The starting design is an 80-residue minibinder set against 6-carboxy-5,6,7,8-tetrahydropterin synthase from Betaproteobacteria.

Target sequence, possibly one domain of the protein: MPSAPFVTWVEPADLGFNSAHFITYGTVCENLHGHNFHARVAAHGGDSGEGYVLDFVALTRLARGICQELSDRVILPGTSPVVKLAEEDGLIKAESFGKRFWVEKEGCVVLPIANVTAELLAFHIGERLVQALRRENLTAGVQLLEVGVEEADRQWGFSRHRPHHD

Starting binder: MIVEESDNLFYIIVKVEYKGKIYEILFIKFKNSKKVVPAGFSGSEGLDPETRLKLIREAKALVLRNLDSNESSTLYLKVD

Computed backbone of the complex, before any changes:
Amino acid sequence: MPSAPFVTWVEPADLGFNSAHFITYGTVCENLHGHNFHARVAAHGGDSGEGYVLDFVALTRLARGICQELSDRVILPGTSPVVKLAEEDGLIKAESFGKRFWVEKEGCVVLPIANVTAELLAFHIGERLVQALRRENLTAGVQLLEVGVEEADRQWGFSRHRPHHD
Amino acid sequence: MIVEESDNLFYIIVKVEYKGKIYEILFIKFKNSKKVVPAGFSGSEGLDPETRLKLIREAKALVLRNLDSNESSTLYLKVD
Repeated sequence: MPSAPFVTWVEPADLGFNSAHFITYGTVCENLHGHNFHARVAAHGGDSGEGYVLDFVALTRLARGICQELSDRVILPGTSPVVKLAEEDGLIKAESFGKRFWVEKEGCVVLPIANVTAELLAFHIGERLVQALRRENLTAGVQLLEVGVEEADRQWGFSRHRPHHD
Repeated sequence: MIVEESDNLFYIIVKVEYKGKIYEILFIKFKNSKKVVPAGFSGSEGLDPETRLKLIREAKALVLRNLDSNESSTLYLKVD
């Protein structure tokens, strides 16, 4: 606790992605539907007394870039045990519990997550964001990175990432 | 129906006549974007992959020419 007293928090109004998805639960696959997902990122650290953990501009830029990869697309779960994905001549076929989708490859993104929930979207963004921060040598003061994804008004899923702890 | 209309998207169905048979191609349209994504193709099991892609692309072109409202709709297309 004393080693991470500060938080750098970014939640600009345009940080997010406009996407379509479905989730699976039990023996049910939802119909495909969409949200204007909103994201926020908090970096905890800064025991040096400088008053901030990480530059707002850098954090926002990197987070926005990752979100843009998801926007205007159908998001598909690449590691789902119950959604079968197969590529067929520029289409991705998705099958689950009697539902079948053929989605144009250019119009979707397949993520290495088991379900396209707010929590696992947050996890994906957080994993990508840690990697991006490492490439720019921006992790030194960051003890914990928290990513939130808002699926609907005030309905958030969060993921926590420790850049220095495997 | 395998797509639900929601705050950020609606659907467009294209009924495609091809060699005497009617197919349905389902598209998702993201509101406030020109992006349109096919999400389903009813009756396509008997089509070879090349023909399937042709019909999708022709139906998509029709959808793009008819983006007049943010409401779900049905369009009709004949492909020779």

The binder's N-terminal loop runs along target residues N31 to H35, while F30 on its second strand lies against target N18, S19, A20, D72 and R73. Its third strand forms a backbone hydrogen bond with target W102, and its helix meets target E88, D89, L91 and E104. All structures and binding changes here come from a model's predictions of the interface, not from measurement.

Each variant is built on, and compared with, the best design so far, called the incumbent.

## Variant 1

What does F30->I + F41->Y, on the binder's second and third strands, do to the interface?

Result: The modelled interaction gets weaker. Isoleucine keeps the contact with target N18 but loses S19, A20, D72 and R73, while position 41 only grazes target W102 with either ring. The binder also shifts, and its I2 and V3 lose their hold on target L32. Removing the broad F30 ring is the likelier cause, though neither substitution is tested alone.

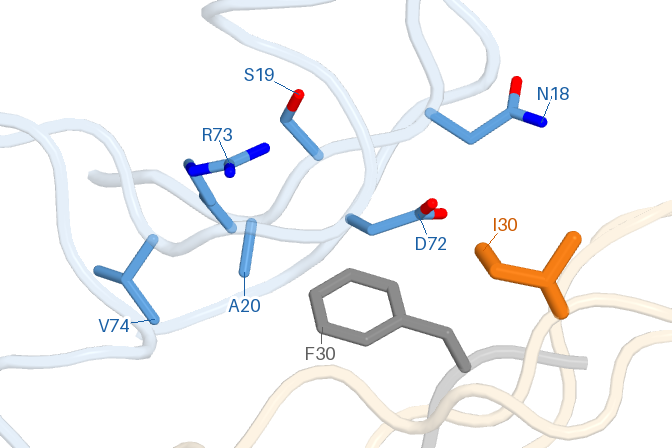
F30->I beside target N18, S19, A20, D72 and R73, with the old side chain gray, the new one orange and target residues blue. Here and below, any dashes link polar atoms that lie close in one sampled model; the text counts only contacts that most of the models share.

## Variant 2

How does the binder fare with L9->E + K35->V?

Result: The calculation strongly disfavors the pair. In the incumbent, L9 on the first strand rests against target A20, H33 and G34, and loop residue K35 hydrogen-bonds to the backbone of target D72. The variant cannot be placed reliably, so its contacts are unknown. Burying a carboxylate could be costly, as could losing the lysine's bond.

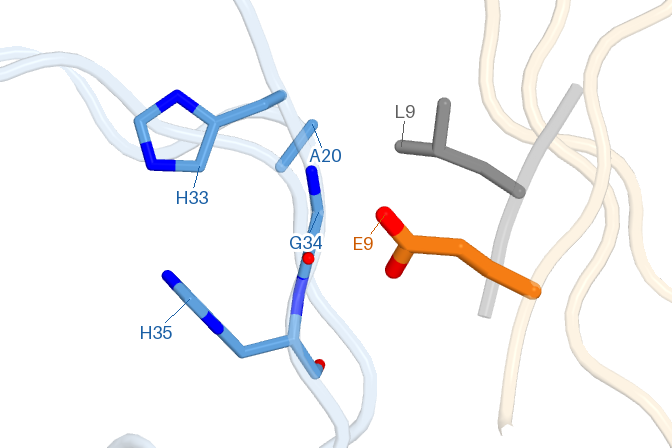
L9->E with target A20, H33, G34 and H35.

## Variant 3

Binder N32 sits in a loop with no consistent target contact. Does N32->K matter?

Result: The substitution is favored, and this variant becomes the incumbent. Lysine is longer and positively charged, but it only brushes target N18, which is too little to explain the gain.

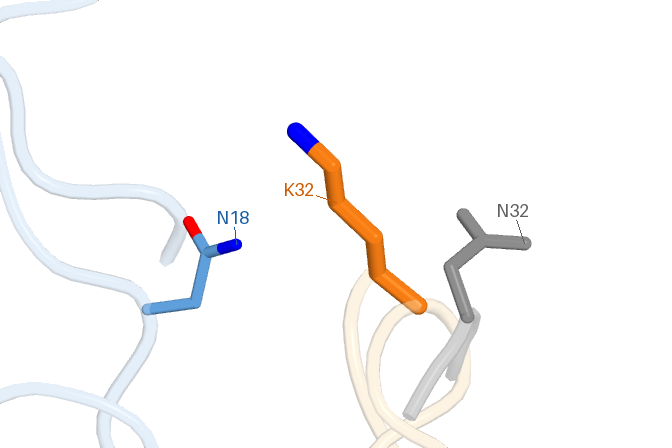
N32->K near target N18.

## Variant 4

What follows when N8->Q lengthens an amide in the binder's N-terminal loop?

Result: The modelled interaction becomes much weaker. N8 hydrogen-bonds to the backbone of target S19 and H35, whereas glutamine lies against H35 and N36 without those bonds. Binder S6 and L9 also lose packing against target G34 and A20, respectively. The extra methylene probably carries the amide past its partners.

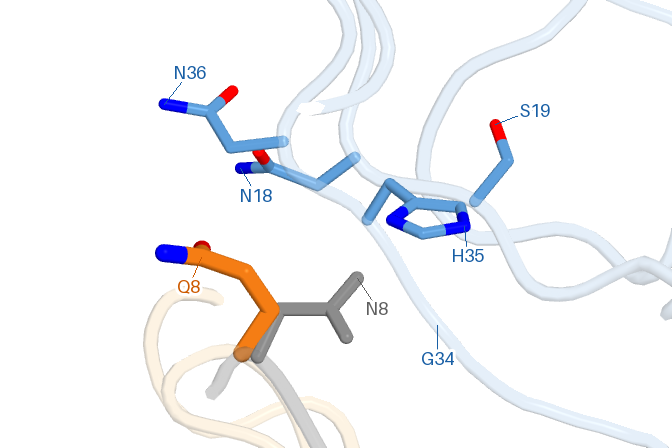
N8->Q among target S19, G34, H35 and N36.

## Variant 5

What is the effect of removing a side chain from the same loop with V3->G?

Result: The calculation disfavors it. Valine nestles against target L32, while glycine only skims N31 and L32. Binder Y11 gains a hydrogen bond to the L32 backbone, but E4 loses its bond to target N31, and binder L9 and F30 come away from target A20. Lost hydrophobic surface and a more flexible backbone may both contribute.

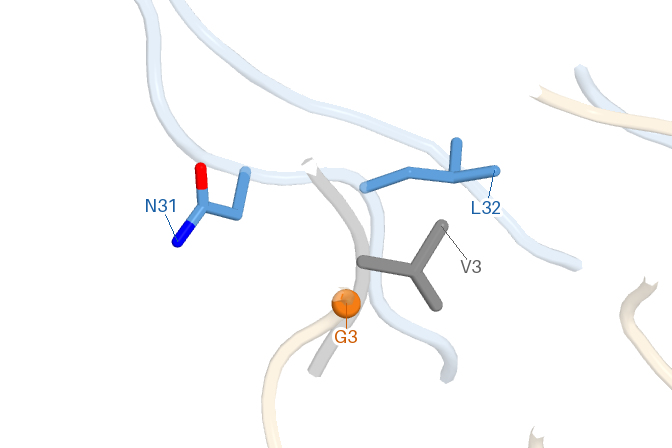
V3->G beside target N31 and L32.

## Variant 6

How does S33->P, in the loop after the binder's second strand, compare with the incumbent?

Result: It is heavily disfavored. The incumbent's serine hydrogen-bonds to target D72, and with proline the model finds no dependable arrangement of the complex. Proline has neither a hydroxyl nor a backbone NH and restricts the chain's shape, so it plausibly removes the bond and distorts the loop.

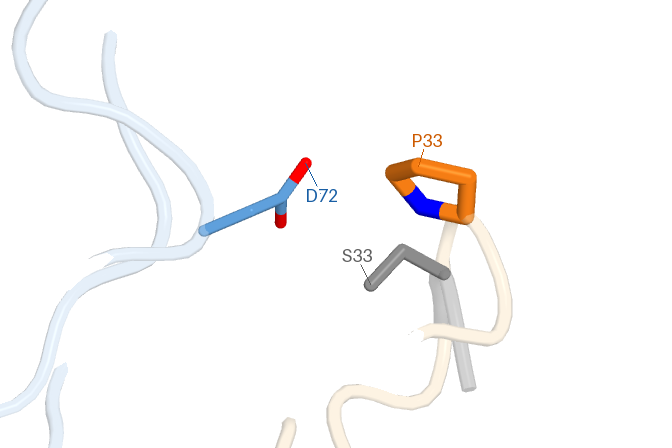
S33->P next to target D72.

## Variant 7

What comes of changing two binder loops with I2->N + K35->R?

Result: The predicted interaction weakens. Asparagine retains the backbone bond to target L32 and the contact with F101, and adds K99. Arginine keeps the bond to the target D72 backbone and adds one to E106, but no longer packs against D72 and remains near the positive R73. Binder L9 loses target A20. These mixed changes point to no single cause.

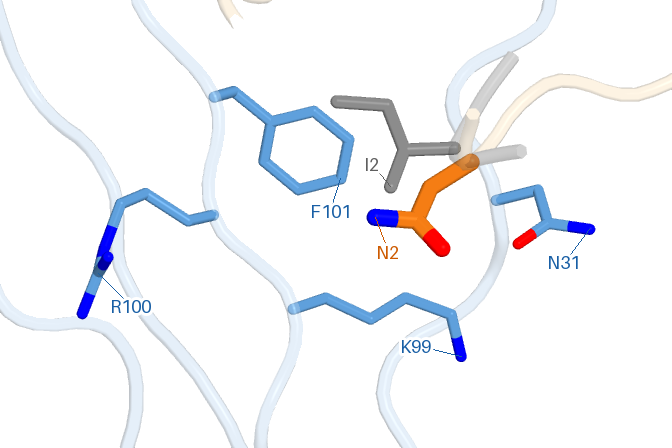
I2->N with target N31, K99, R100 and F101.

## Variant 8

Suppose the binder instead takes I2->Y + F41->I. Which way does the prediction move?

Result: The modelled interaction gets stronger, and both substitutions join K32 in the incumbent. Tyrosine preserves the backbone bond to target L32 and touches K99 as well as F101. Isoleucine sits against target W102, as F41 does in the preceding incumbent. Elsewhere, binder P38 gains a backbone bond with target E104, and E45 settles against target R100. Since asparagine at position 2 also reaches K99, any benefit from tyrosine may lie in its larger surface, but the credit cannot be divided.

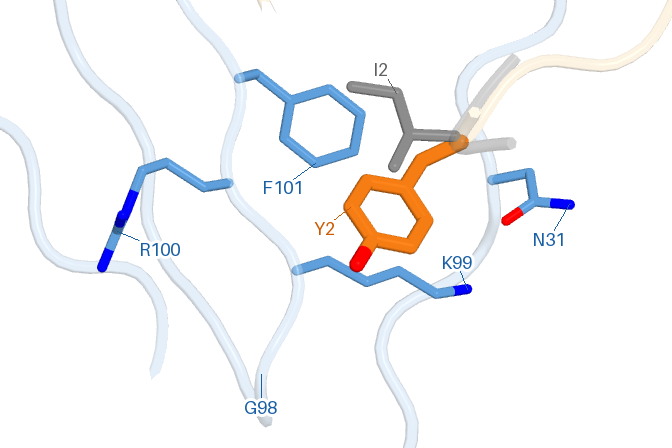
I2->Y beside target G98, K99, R100 and F101.

## Variant 9

How does P38->A + I41->K, both on the binder's third strand, turn out?

Result: The calculation favors the pair, which is carried forward. Alanine keeps proline's contacts with target E104, adds another hydrogen bond to it through the backbone, and touches W102. Lysine gives up close packing against W102. Binder A39 trades its backbone bond with W102 for contact with target V103, and S42 gains a backbone bond with target R100, although binder I28 and E45 lose some packing. Replacing proline frees a backbone NH and may improve strand pairing, but that effect is not isolated.

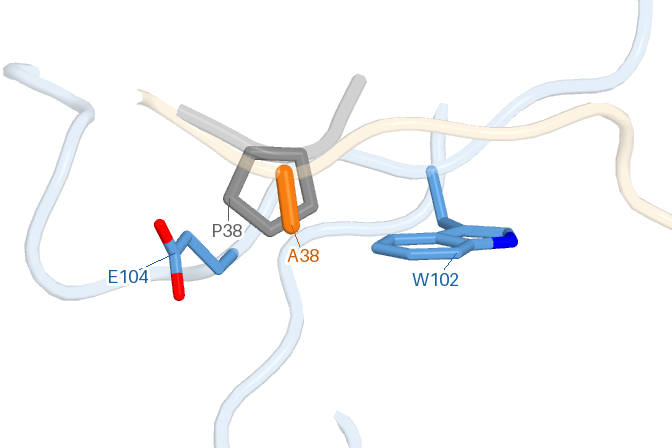
P38->A against target W102 and E104.

## Variant 10

What happens with N8->Y + P49->R, in the binder's N-terminal loop and helix?

Result: This variant is disfavored. Tyrosine covers target G34, H35 and N36 but lacks asparagine's hydrogen bonds to the backbone. Binder S6 loses packing against G34, while L9 gains target H33. Position 49 touches target D89 either way, so suspicion falls mainly on position 8.

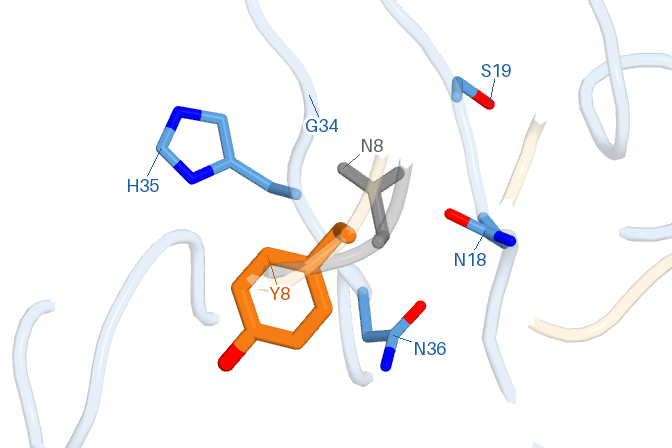
N8->Y among target S19, G34, H35 and N36.

## Variant 11

N8->L + K60->E makes a binder loop residue nonpolar and reverses a charge on the helix. What is the outcome?

Result: The computed interaction is weaker. Leucine touches target N18, G34 and H35 but cannot reproduce the amide's hydrogen bonds, and binder S6 loses its own bond to G34. At position 60, salt bridges to target E104 and E106 give way to a negative charge near E104. Either change could account for the decline.

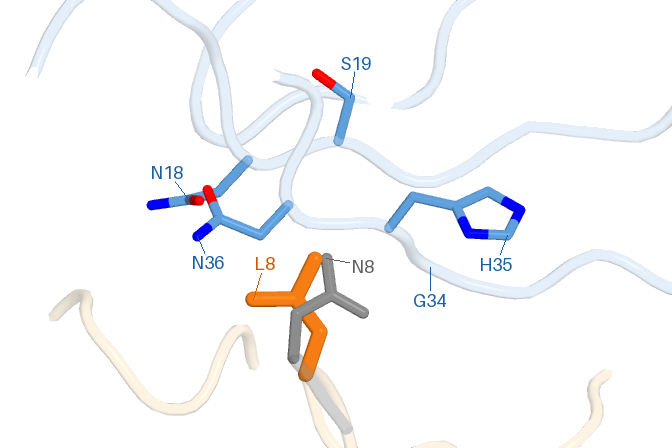
N8->L with target N18, S19, G34 and H35.

## Variant 12

Does V37->I + P49->A, on the binder's third strand and helix, alter the prediction?

Result: The modelled interaction is essentially unchanged, and the incumbent stays. Isoleucine adds target R73 to valine's contact with G107, and alanine still meets target D89. Binder R52 gains a salt bridge to D89, while Y2 and K35 lose packing against target K99 and D72, respectively. The gains and losses may cancel.

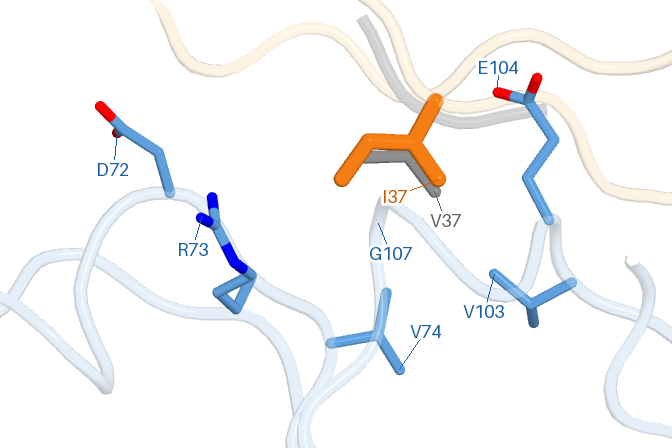
V37->I near target D72, R73, V74 and G107.

## Variant 13

What does F30->D do on the binder's second strand?

Result: It greatly weakens the modelled interaction. Aspartate hydrogen-bonds to target N18 but gives up the ring's packing across N18, S19, A20, D72 and R73. Binder Y2, E4 and S6 lose contacts too, although the helix gains some. A small charged group appears to be a poor replacement for a broad nonpolar face here.

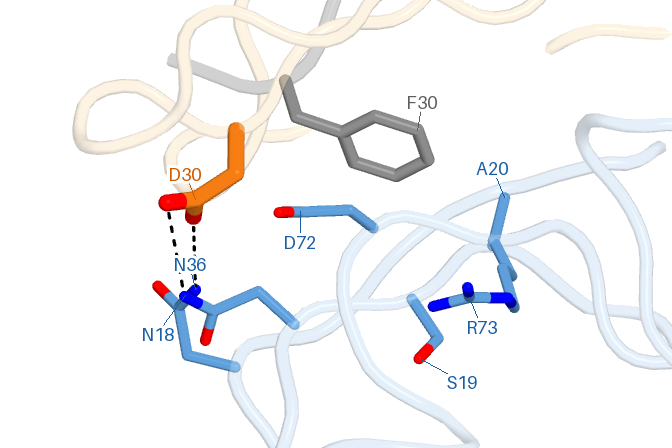
F30->D among target N18, S19, A20, D72 and R73.

## Variant 14

How does the calculation treat K35->R + D80->N, in a binder loop and at its C-terminus?

Result: It shows no real preference, so neither is kept. Arginine, like lysine, lies against target D72 and near the positive R73, and position 80 makes no lasting target contact in either form. This hints that I2->N is the liability in variant 7, though the incumbent has changed since then.

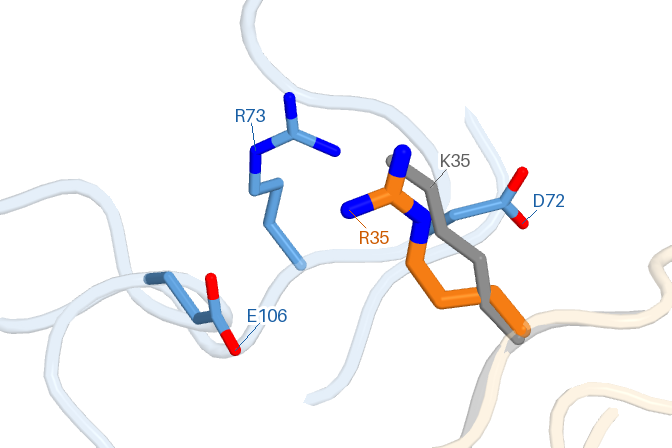
K35->R beside target D72, R73 and E106.

## Variant 15

What follows from F30->L + V37->G, which puts smaller residues on two binder strands?

Result: The pair is sharply disfavored. F30 spans the patch around target A20 and R73, and V37 touches target G107, but the variant yields no trustworthy placement for comparison. Leucine may cover too little surface, and glycine may loosen the third strand as well as removing a contact.

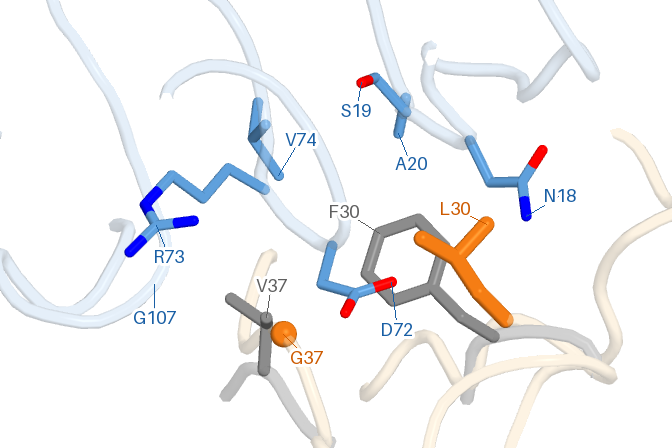
F30->L + V37->G with target N18, A20, D72, R73 and G107.

## Variant 16

How does the binder's third strand respond to V37->E + A38->D?

Result: The predicted interaction gets far weaker. The incumbent's V37 meets target G107, and its A38 lies against target W102 and E104. The variant's position is too uncertain to read contacts from. Repulsion from target E104 and E106 is a reasonable inference, and aspartate is also a poor strand former.

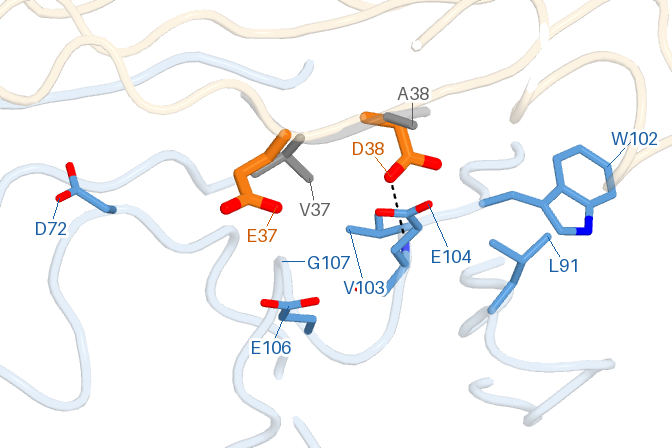
V37->E + A38->D near target W102, E104, E106 and G107.

## Variant 17

What is the effect of K32->R + R52->S, in a binder loop and the helix?

Result: The modelled interaction stays about level, and the incumbent is retained. Position 32 loses its faint touch on target N18 and N36. Serine gives up arginine's packing against target L91 but also removes a positive charge near K93, possibly an even trade. Other packing around target L32 and W102 rearranges.

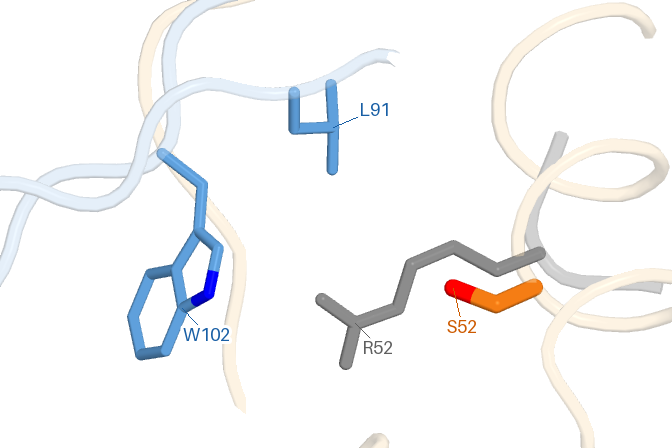
R52->S beside target L91 and W102.

## The final design

The best design is variant 9, which carries I2->Y + N32->K + P38->A + F41->K, the last by way of isoleucine. Its modelled interaction is much stronger than the starting design's, and its interface is predicted with confidence.

Final binder: MYVEESDNLFYIIVKVEYKGKIYEILFIKFKKSKKVVAAGKSGSEGLDPETRLKLIREAKALVLRNLDSNESSTLYLKVD

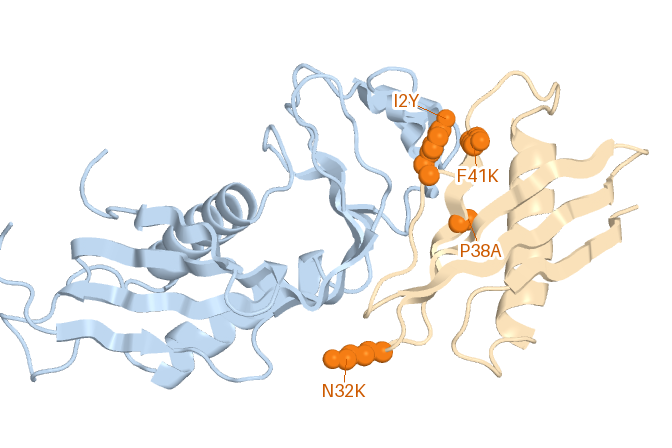
The whole final complex, with the target pale blue, the binder pale orange and side chains that differ from the start as orange spheres.

The predictions favor a binder whose N-terminal loop follows target N31 to H35, hydrogen-bonding through positions 2, 4 and 6, with nonpolar side chains at 3 and 9. Position 8 calls for asparagine, whose short amide reaches the backbone of target S19 and H35. Position 30 calls for a broad ring, since every variant replacing its phenylalanine is disfavored. Serine at 33 supplies a hydrogen bond to target D72, and lysine is preferred to asparagine at 32 for unclear reasons.

Along target R100 to E104, the calculation favors backbone pairing through binder A38, G40 and S42, with a positive residue at 60 facing target E104 and E106. Binder Y2, A38 and K41 belong to favored combinations, though none is tested alone. Positions 49, 52 and 80 appear more tolerant.

The predictions argue against glutamine at binder position 8, aspartate at 30, glycine at 3 and proline at 33. On the less direct evidence of paired substitutions, they also discourage an acidic residue at 9, or at 37, 38 and 60, where the target already presents negative charge.